# Residue replacements in a minibinder against a phage tail protein

The target was a tail protein from unclassified Caudoviricetes.

Target sequence: MTFSDIVDNVNAAATTVGLPALFGDTATQNVYSNQVTGMYFAFDVSSAFNPLSGVSVLQPSYTVTVRCLDTSYYLRDAALEIDCLIRTDLALQRFVTIFACRLNVTRVNIVKVQNEYNSIKSGWQATFEIASETL

Starting binder sequence: QNLGGNYNFDLSDKPSEAAIKRYKKAGLMDEIIETANKLKSPVLKLRLAKVVNYAMQLEVADTGDSDGELDPETKDTIRAVLEELLAMDAQ

Predicted structure:
Amino acid sequence: MTFSDIVDNVNAAATTVGLPALFGDTATQNVYSNQVTGMYFAFDVSSAFNPLSGVSVLQPSYTVTVRCLDTSYYLRDAALEIDCLIRTDLALQRFVTIFACRLNVTRVNIVKVQNEYNSIKSGWQATFEIASETL
Amino acid sequence: QNLGGNYNFDLSDKPSEAAIKRYKKAGLMDEIIETANKLKSPVLKLRLAKVVNYAMQLEVADTGDSDGELDPETKDTIRAVLEELLAMDAQ
């Protein structure tokens, strides 16, 4: 399983949810936050090697971070902010369900996001631990 | 006070009876069982079980209402999972 496979599966899951998915690190995601209107996914992919005793990882494990984001009303309008968090939570839940059927996801951790990108976007972040597998 | 939370995907947790009841009422349990029986791959059968268990756990976390009907978008998402697993199994 390659980095390209992971990117393809993130994009496929986002397509099924019906939202765009934009790849990038934190700096790139900050640029997206100023360009995108409406709800969207932003994601990044890293490989985690745990070479105990110097053993090369025969099959790399990957960490995938996916954020579902929409216009923030943080510190401006609590009702609109709650609505934003509800909608992004539902979209991220659908993403997780679909993504976890496509890849061998062993762990998902979900946290709220409100003070990212100069507080112009709010939503939820899922961090996936993905194990290599043979189908 | 309950301003947000963390969700961990942990298969040791069991779905609530409320979530199971909603899935049954929607006819999804029958569709899930039928798909599991059609899948040839043991790996994909296990993945179906894991994903459905996870989705049912999320259902309780977000709704909490045992008398409510299953959200139509949740129903569509589960059906998309069933279709995807069958397509993967065909390869």

All structures and outcomes reported here were computed, and remain plausible predictions untested by experiment.

## 1. Positions 6 and 51

The first variant changed N to W at position 6 and V to I at position 51. Binder strand residue N6 had touched target I110, and helical V51 had rested against target T97, A100 and C101. The predicted loss was large, and the starting design remained the incumbent. No reliable binding arrangement emerged; either larger side chain may have crowded the interface.

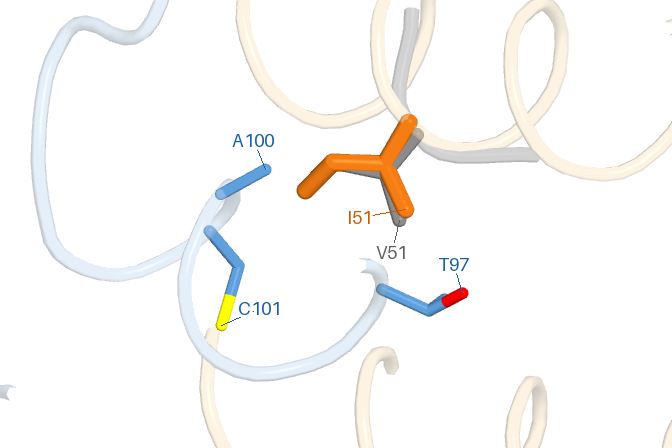
V to I at binder position 51, with the old side chain gray, the new one orange, and target T97, A100 and C101 blue. In every panel, a dashed line is a polar contact in that particular model; some don't hold up in repeat predictions, and the text doesn't count them.

## 2. Positions 7 and 88

The replacements were Y to R at position 7 and M to E at position 88. Binder Y7 had lain against target I110, pairing with its backbone, while M88 in helix 4 had touched target R102. The variant came out ahead in the prediction and became the incumbent. R7 kept those contacts, reached target W124 and formed a salt bridge with target D89, whereas E88 made no lasting contact. The new charge pair was the likelier cause, although neither replacement was tested alone.

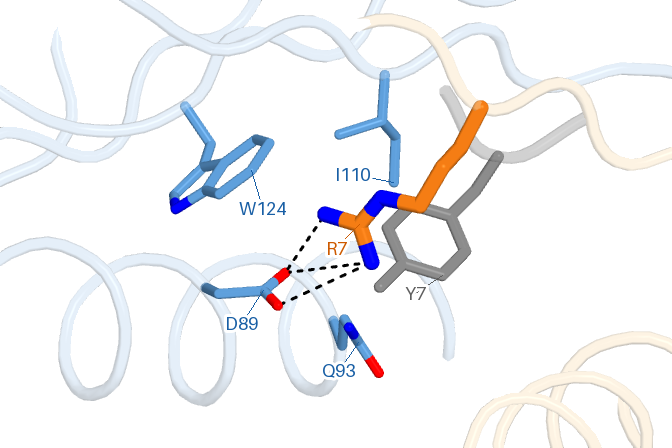
Y to R at binder position 7, with target D89, Q93, I110 and W124.

## 3. Position 9

This variant changed F to N at position 9, where the binder strand had hydrogen-bonded to the backbone of target V108 and touched I110. It scored far below the incumbent and could not be placed confidently on the target. A small polar side chain probably could not supply the hydrophobic packing that supported the strand pairing.

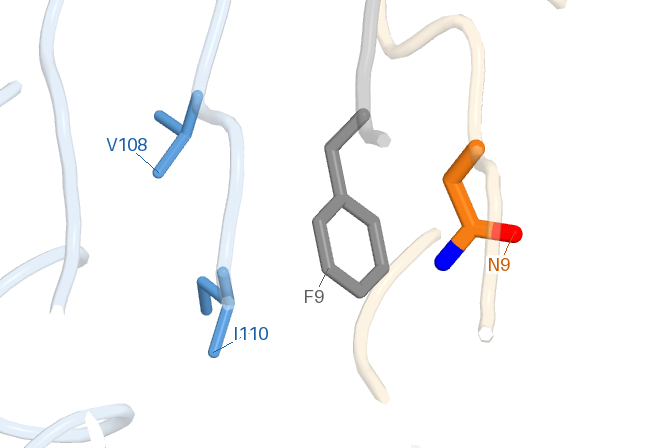
F to N at binder position 9, overlaid on the incumbent's pose, with target V108 and I110.

## 4. Positions 7 and 11

R to F at position 7 accompanied L to F at position 11. Binder R7 had engaged target D89, I110 and W124; loop residue L11 had lain along target V105, T106 and R107, pairing with the T106 backbone. The predicted effect was strongly negative, leaving no dependable model of the complex. Removing the salt bridge, crowding the loop with a ring, or both could have been responsible.

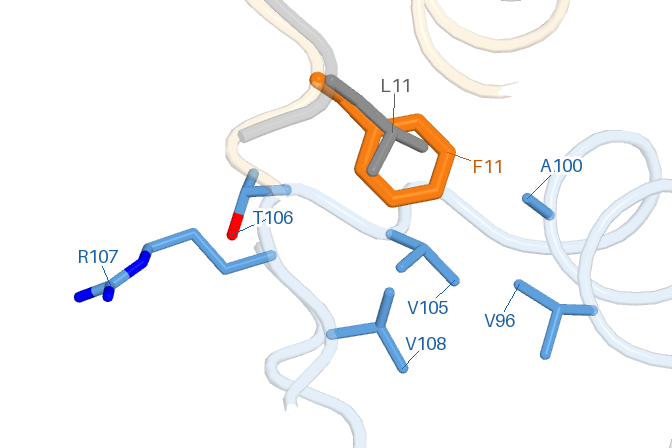
L to F at binder position 11, with target V105, T106, R107 and V108.

## 5. Positions 7 and 85

The variant combined R to Y at position 7, the partner of target D89, with L to M at position 85, where helix 4 had met target C101. It was predicted to bind much more weakly, and its placement was uncertain. Losing the salt bridge probably contributed, but the starting design had docked with Y7, so the more flexible M85 or the inherited E88 may also have mattered.

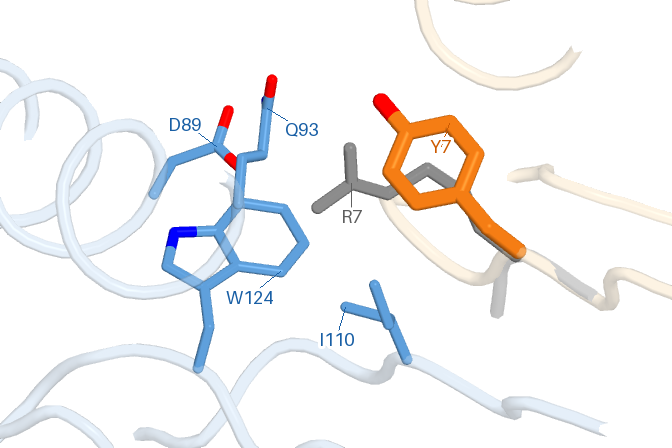
R to Y at binder position 7, with target D89, Q93, I110 and W124.

## 6. Positions 51 and 84

V to I at position 51 was paired with E to A at position 84. Binder V51 had contacted target T97, A100 and C101; E84 had touched target C101 and formed a salt bridge with R102. A large predicted loss followed, with no trustworthy docking. Both variants containing I51 had now fared poorly, suggesting little spare room against the target helix, though the missing salt bridge offered another explanation.

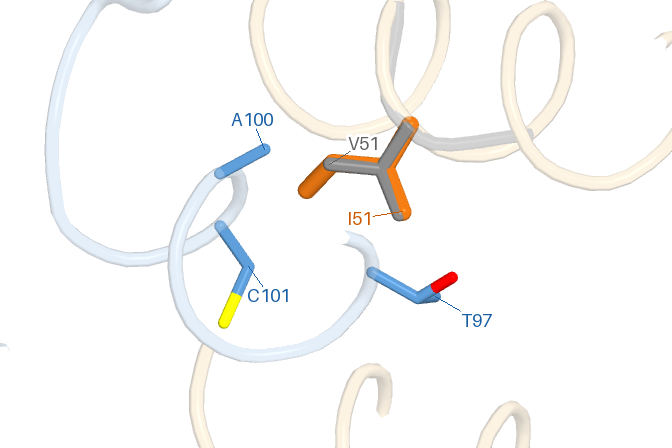
V to I at binder position 51, with target T97, A100 and C101.

## 7. Position 54

The sole replacement was Y to L at position 54, in binder helix 3, where the ring had leaned on target V96 and T97. The predicted effect was positive, making this the new incumbent. L54 contacted V96 on the target helix and V108 on the target strand. A compact aliphatic side chain probably fitted between these valines better than tyrosine.

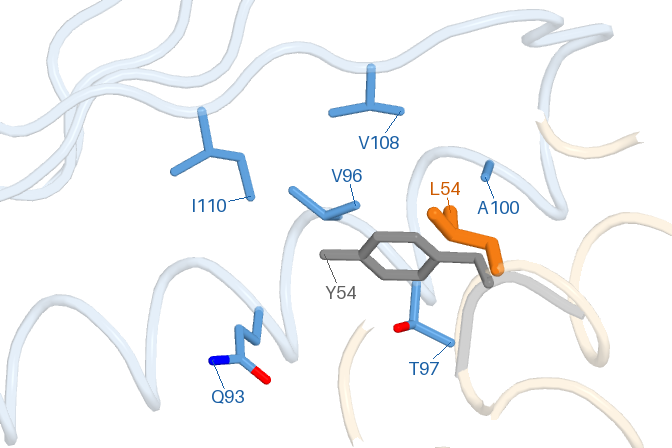
Y to L at binder position 54, with target V96, T97, A100 and V108.

## 8. Positions 62 and 88

This variant changed D to R at position 62 and E to M at position 88. Binder D62 had sat near the like-charged target D89, and E88 had only grazed target C101. The variant was predicted to bind more tightly, and both replacements were carried forward. R62 lay against target D89, L90 and Q93 and hydrogen-bonded to Q93, while M88 remained peripheral. Relief of charge repulsion was a plausible cause, though it was not isolated.

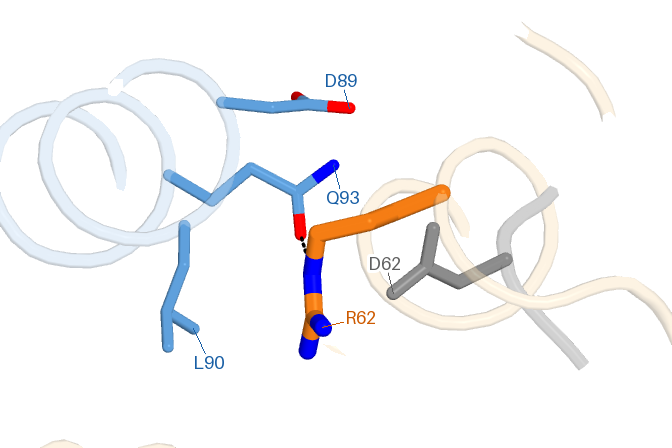
D to R at binder position 62, with target D89, L90 and Q93.

## 9. Positions 54 and 80

L to W at position 54 came with A to N at position 80. Binder L54 had contacted target V96 and V108, and A80 had brushed target T16. The prediction was essentially unchanged, so the incumbent stayed. W54 reached target A100, V105, T106 and V108, and N80 settled against T16. Binder F9 and L11 each lost some packing, possibly offsetting these additions.

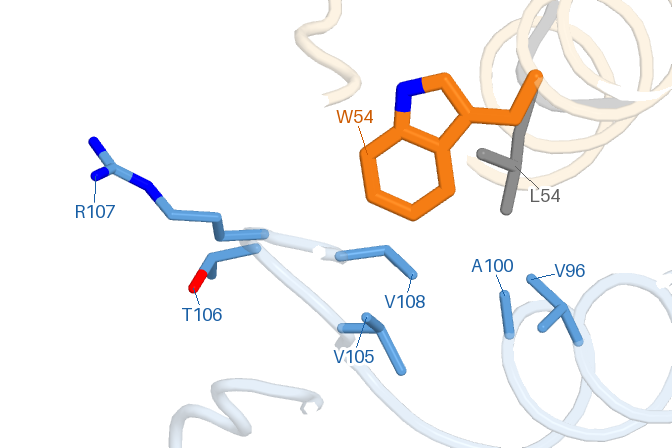
L to W at binder position 54, with target V96, A100, V105, T106 and V108.

## 10. Positions 62 and 77

The replacements were R to Y at position 62 and T to Q at position 77. Binder R62 had engaged target D89, L90 and Q93; T77 had hydrogen-bonded to target R94 and touched T97 and I98. The variant scored about level with the incumbent. Y62 still met target D89 and L90, but Q77 made only glancing contacts. New salt bridges from binder E73 and D76 to target R94 may have compensated.

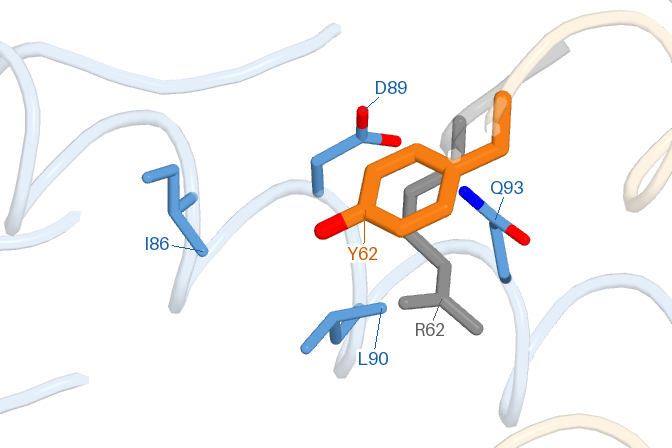
R to Y at binder position 62, with target I86, D89, L90 and Q93.

## 11. Position 12

S to P at position 12 altered a binder loop residue that had no consistent target contact. There was no clear predicted gain or loss. P12 also stayed off the target, and the loop apparently accommodated its restricted backbone.

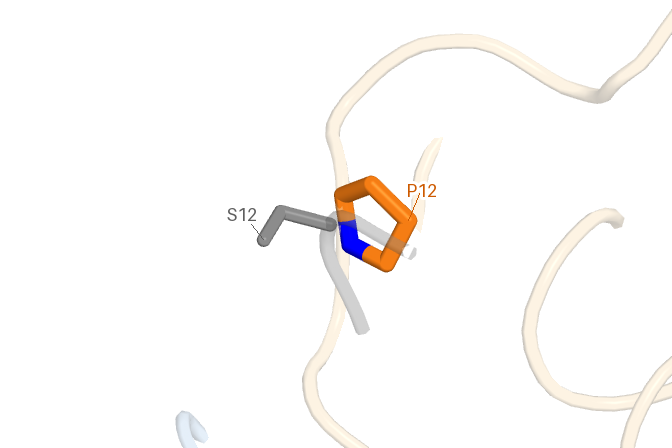
S to P at binder position 12, with no target residue near enough to show.

## 12. Positions 9 and 76

The variant changed F to I at position 9 and D to P at position 76. Binder F9 had covered target V108 and I110, while D76 had skimmed target R94. It came out behind in the prediction. I9 kept the backbone bond to V108 but lost the packing, and P76 made no steady contact. Reduced hydrophobic cover, proline strain in helix 4, or both could explain the loss.

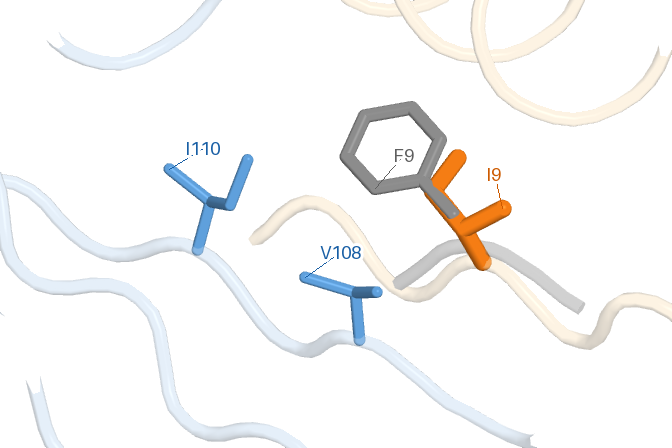
F to I at binder position 9, with target V108 and I110.

## 13. Position 8

N to V at position 8 replaced a binder strand residue that had hydrogen-bonded to target N109. The predicted effect was neutral. V8 instead rested against target R107, and this contact, or valine's preference for strands, may have balanced the lost bond.

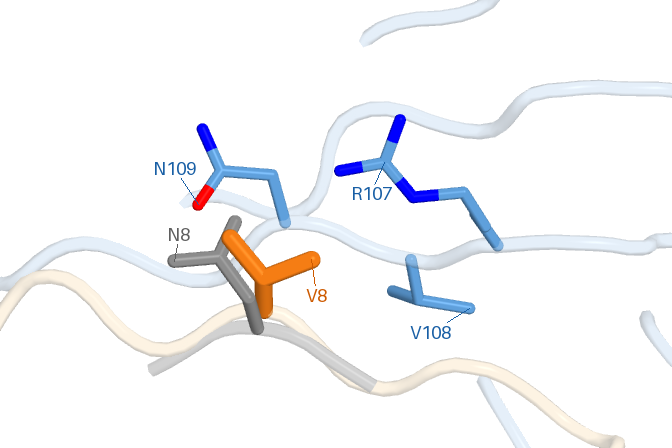
N to V at binder position 8, with target R107, V108 and N109.

## 14. Position 6

The replacement was N to Y at position 6, where the incumbent had hydrogen-bonded to target N109 and touched V111. Predicted binding hardly moved. Y6 retained only the V111 contact, suggesting that the hydrogen bond was dispensable and that a ring of this size fitted.

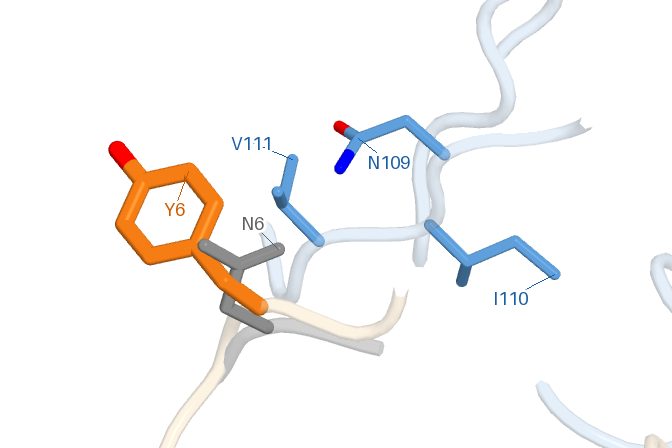
N to Y at binder position 6, with target N109, I110 and V111.

## 15. Positions 6 and 10

N to H at position 6 was combined with D to K at position 10. Binder N6 had engaged target N109 and V111, and D10 had lightly touched target T106 and R107. The variant roughly tied with the incumbent in the prediction. H6 kept the V111 contact, while K10 lay against the like-charged R107, where packing and repulsion may have cancelled.

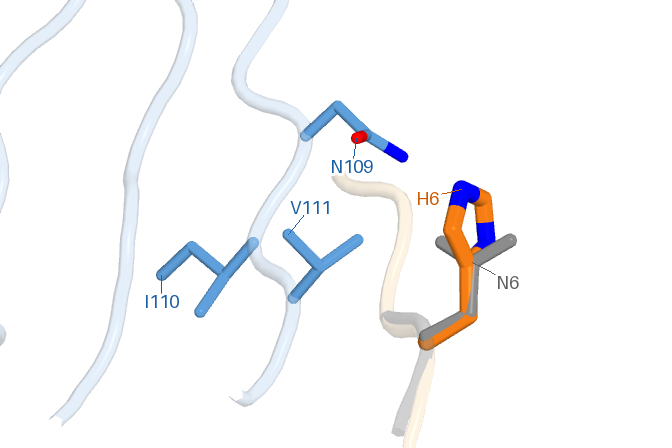
N to H at binder position 6, with target N109, I110 and V111.

## 16. Position 55

This variant changed A to V at position 55, where binder helix 3 had just reached target T97. It scored about the same as the incumbent. V55 made fuller contact with T97, but binder V51 lost that contact and L54 left target V108, so packing seemed to have been merely redistributed.

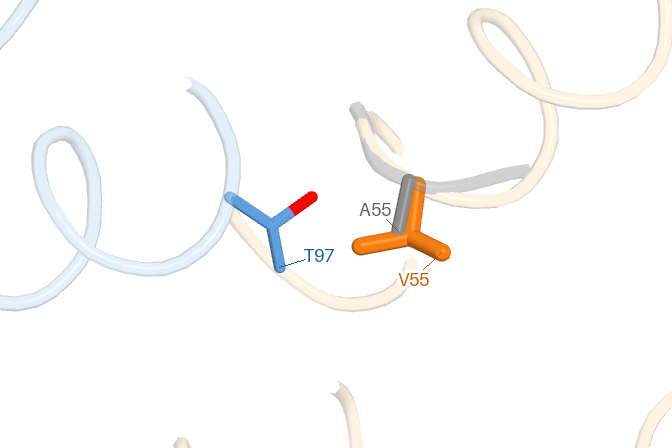
A to V at binder position 55, with target T97.

## 17. Positions 73 and 84

E to Y at position 73 accompanied E to Q at position 84, both in binder helix 4. E73 had touched target L90; E84 had contacted target C101 and formed a salt bridge with R102. The predicted effect was negligible. Y73 spanned target L90 and R94, and Q84 hydrogen-bonded to target T16 and R102, perhaps making up for the lost charge pair.

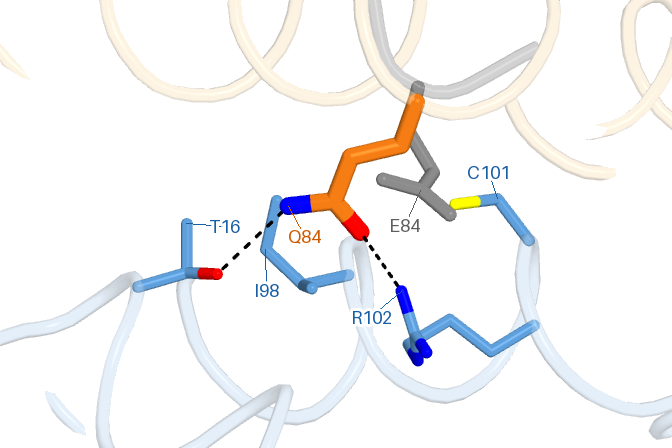
E to Q at binder position 84, with target T16, I98, C101 and R102.

## The final design and the target's preferences

Variant 8 was the best overall and came out far ahead of the start in the prediction. It carried Y to R at position 7, Y to L at position 54 and D to R at position 62, with position 88 back at M.

Final binder sequence: QNLGGNRNFDLSDKPSEAAIKRYKKAGLMDEIIETANKLKSPVLKLRLAKVVNLAMQLEVARTGDSDGELDPETKDTIRAVLEELLAMDAQ

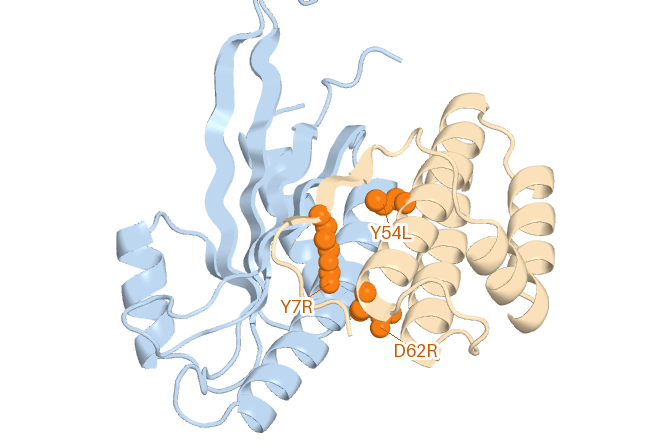
The final complex, with the target pale blue, the binder pale orange and side chains differing from the start as orange spheres.

The predictions favored a binder that paired its backbone with target T106, V108 and I110 through L11, F9 and R7. Position 9 appeared to need a large hydrophobic side chain. Against the target helix from V96 to C101, they favored compact binder residues: V51, L54, T77, V81 and L85. Near target D89, they favored arginine at binder position 7 and a large, non-acidic residue, R or Y, at 62. Binder R47 paired with target E133 but was never varied, while E or Q at 84 could engage target R102.

Binder positions 6, 8, 10, 12 and 55 accepted some replacements without predicted benefit. The clearest thing to avoid was a small polar residue at position 9. Isoleucine at 51 and aromatic replacements for R7 were also suspect, although both were tested only alongside other changes.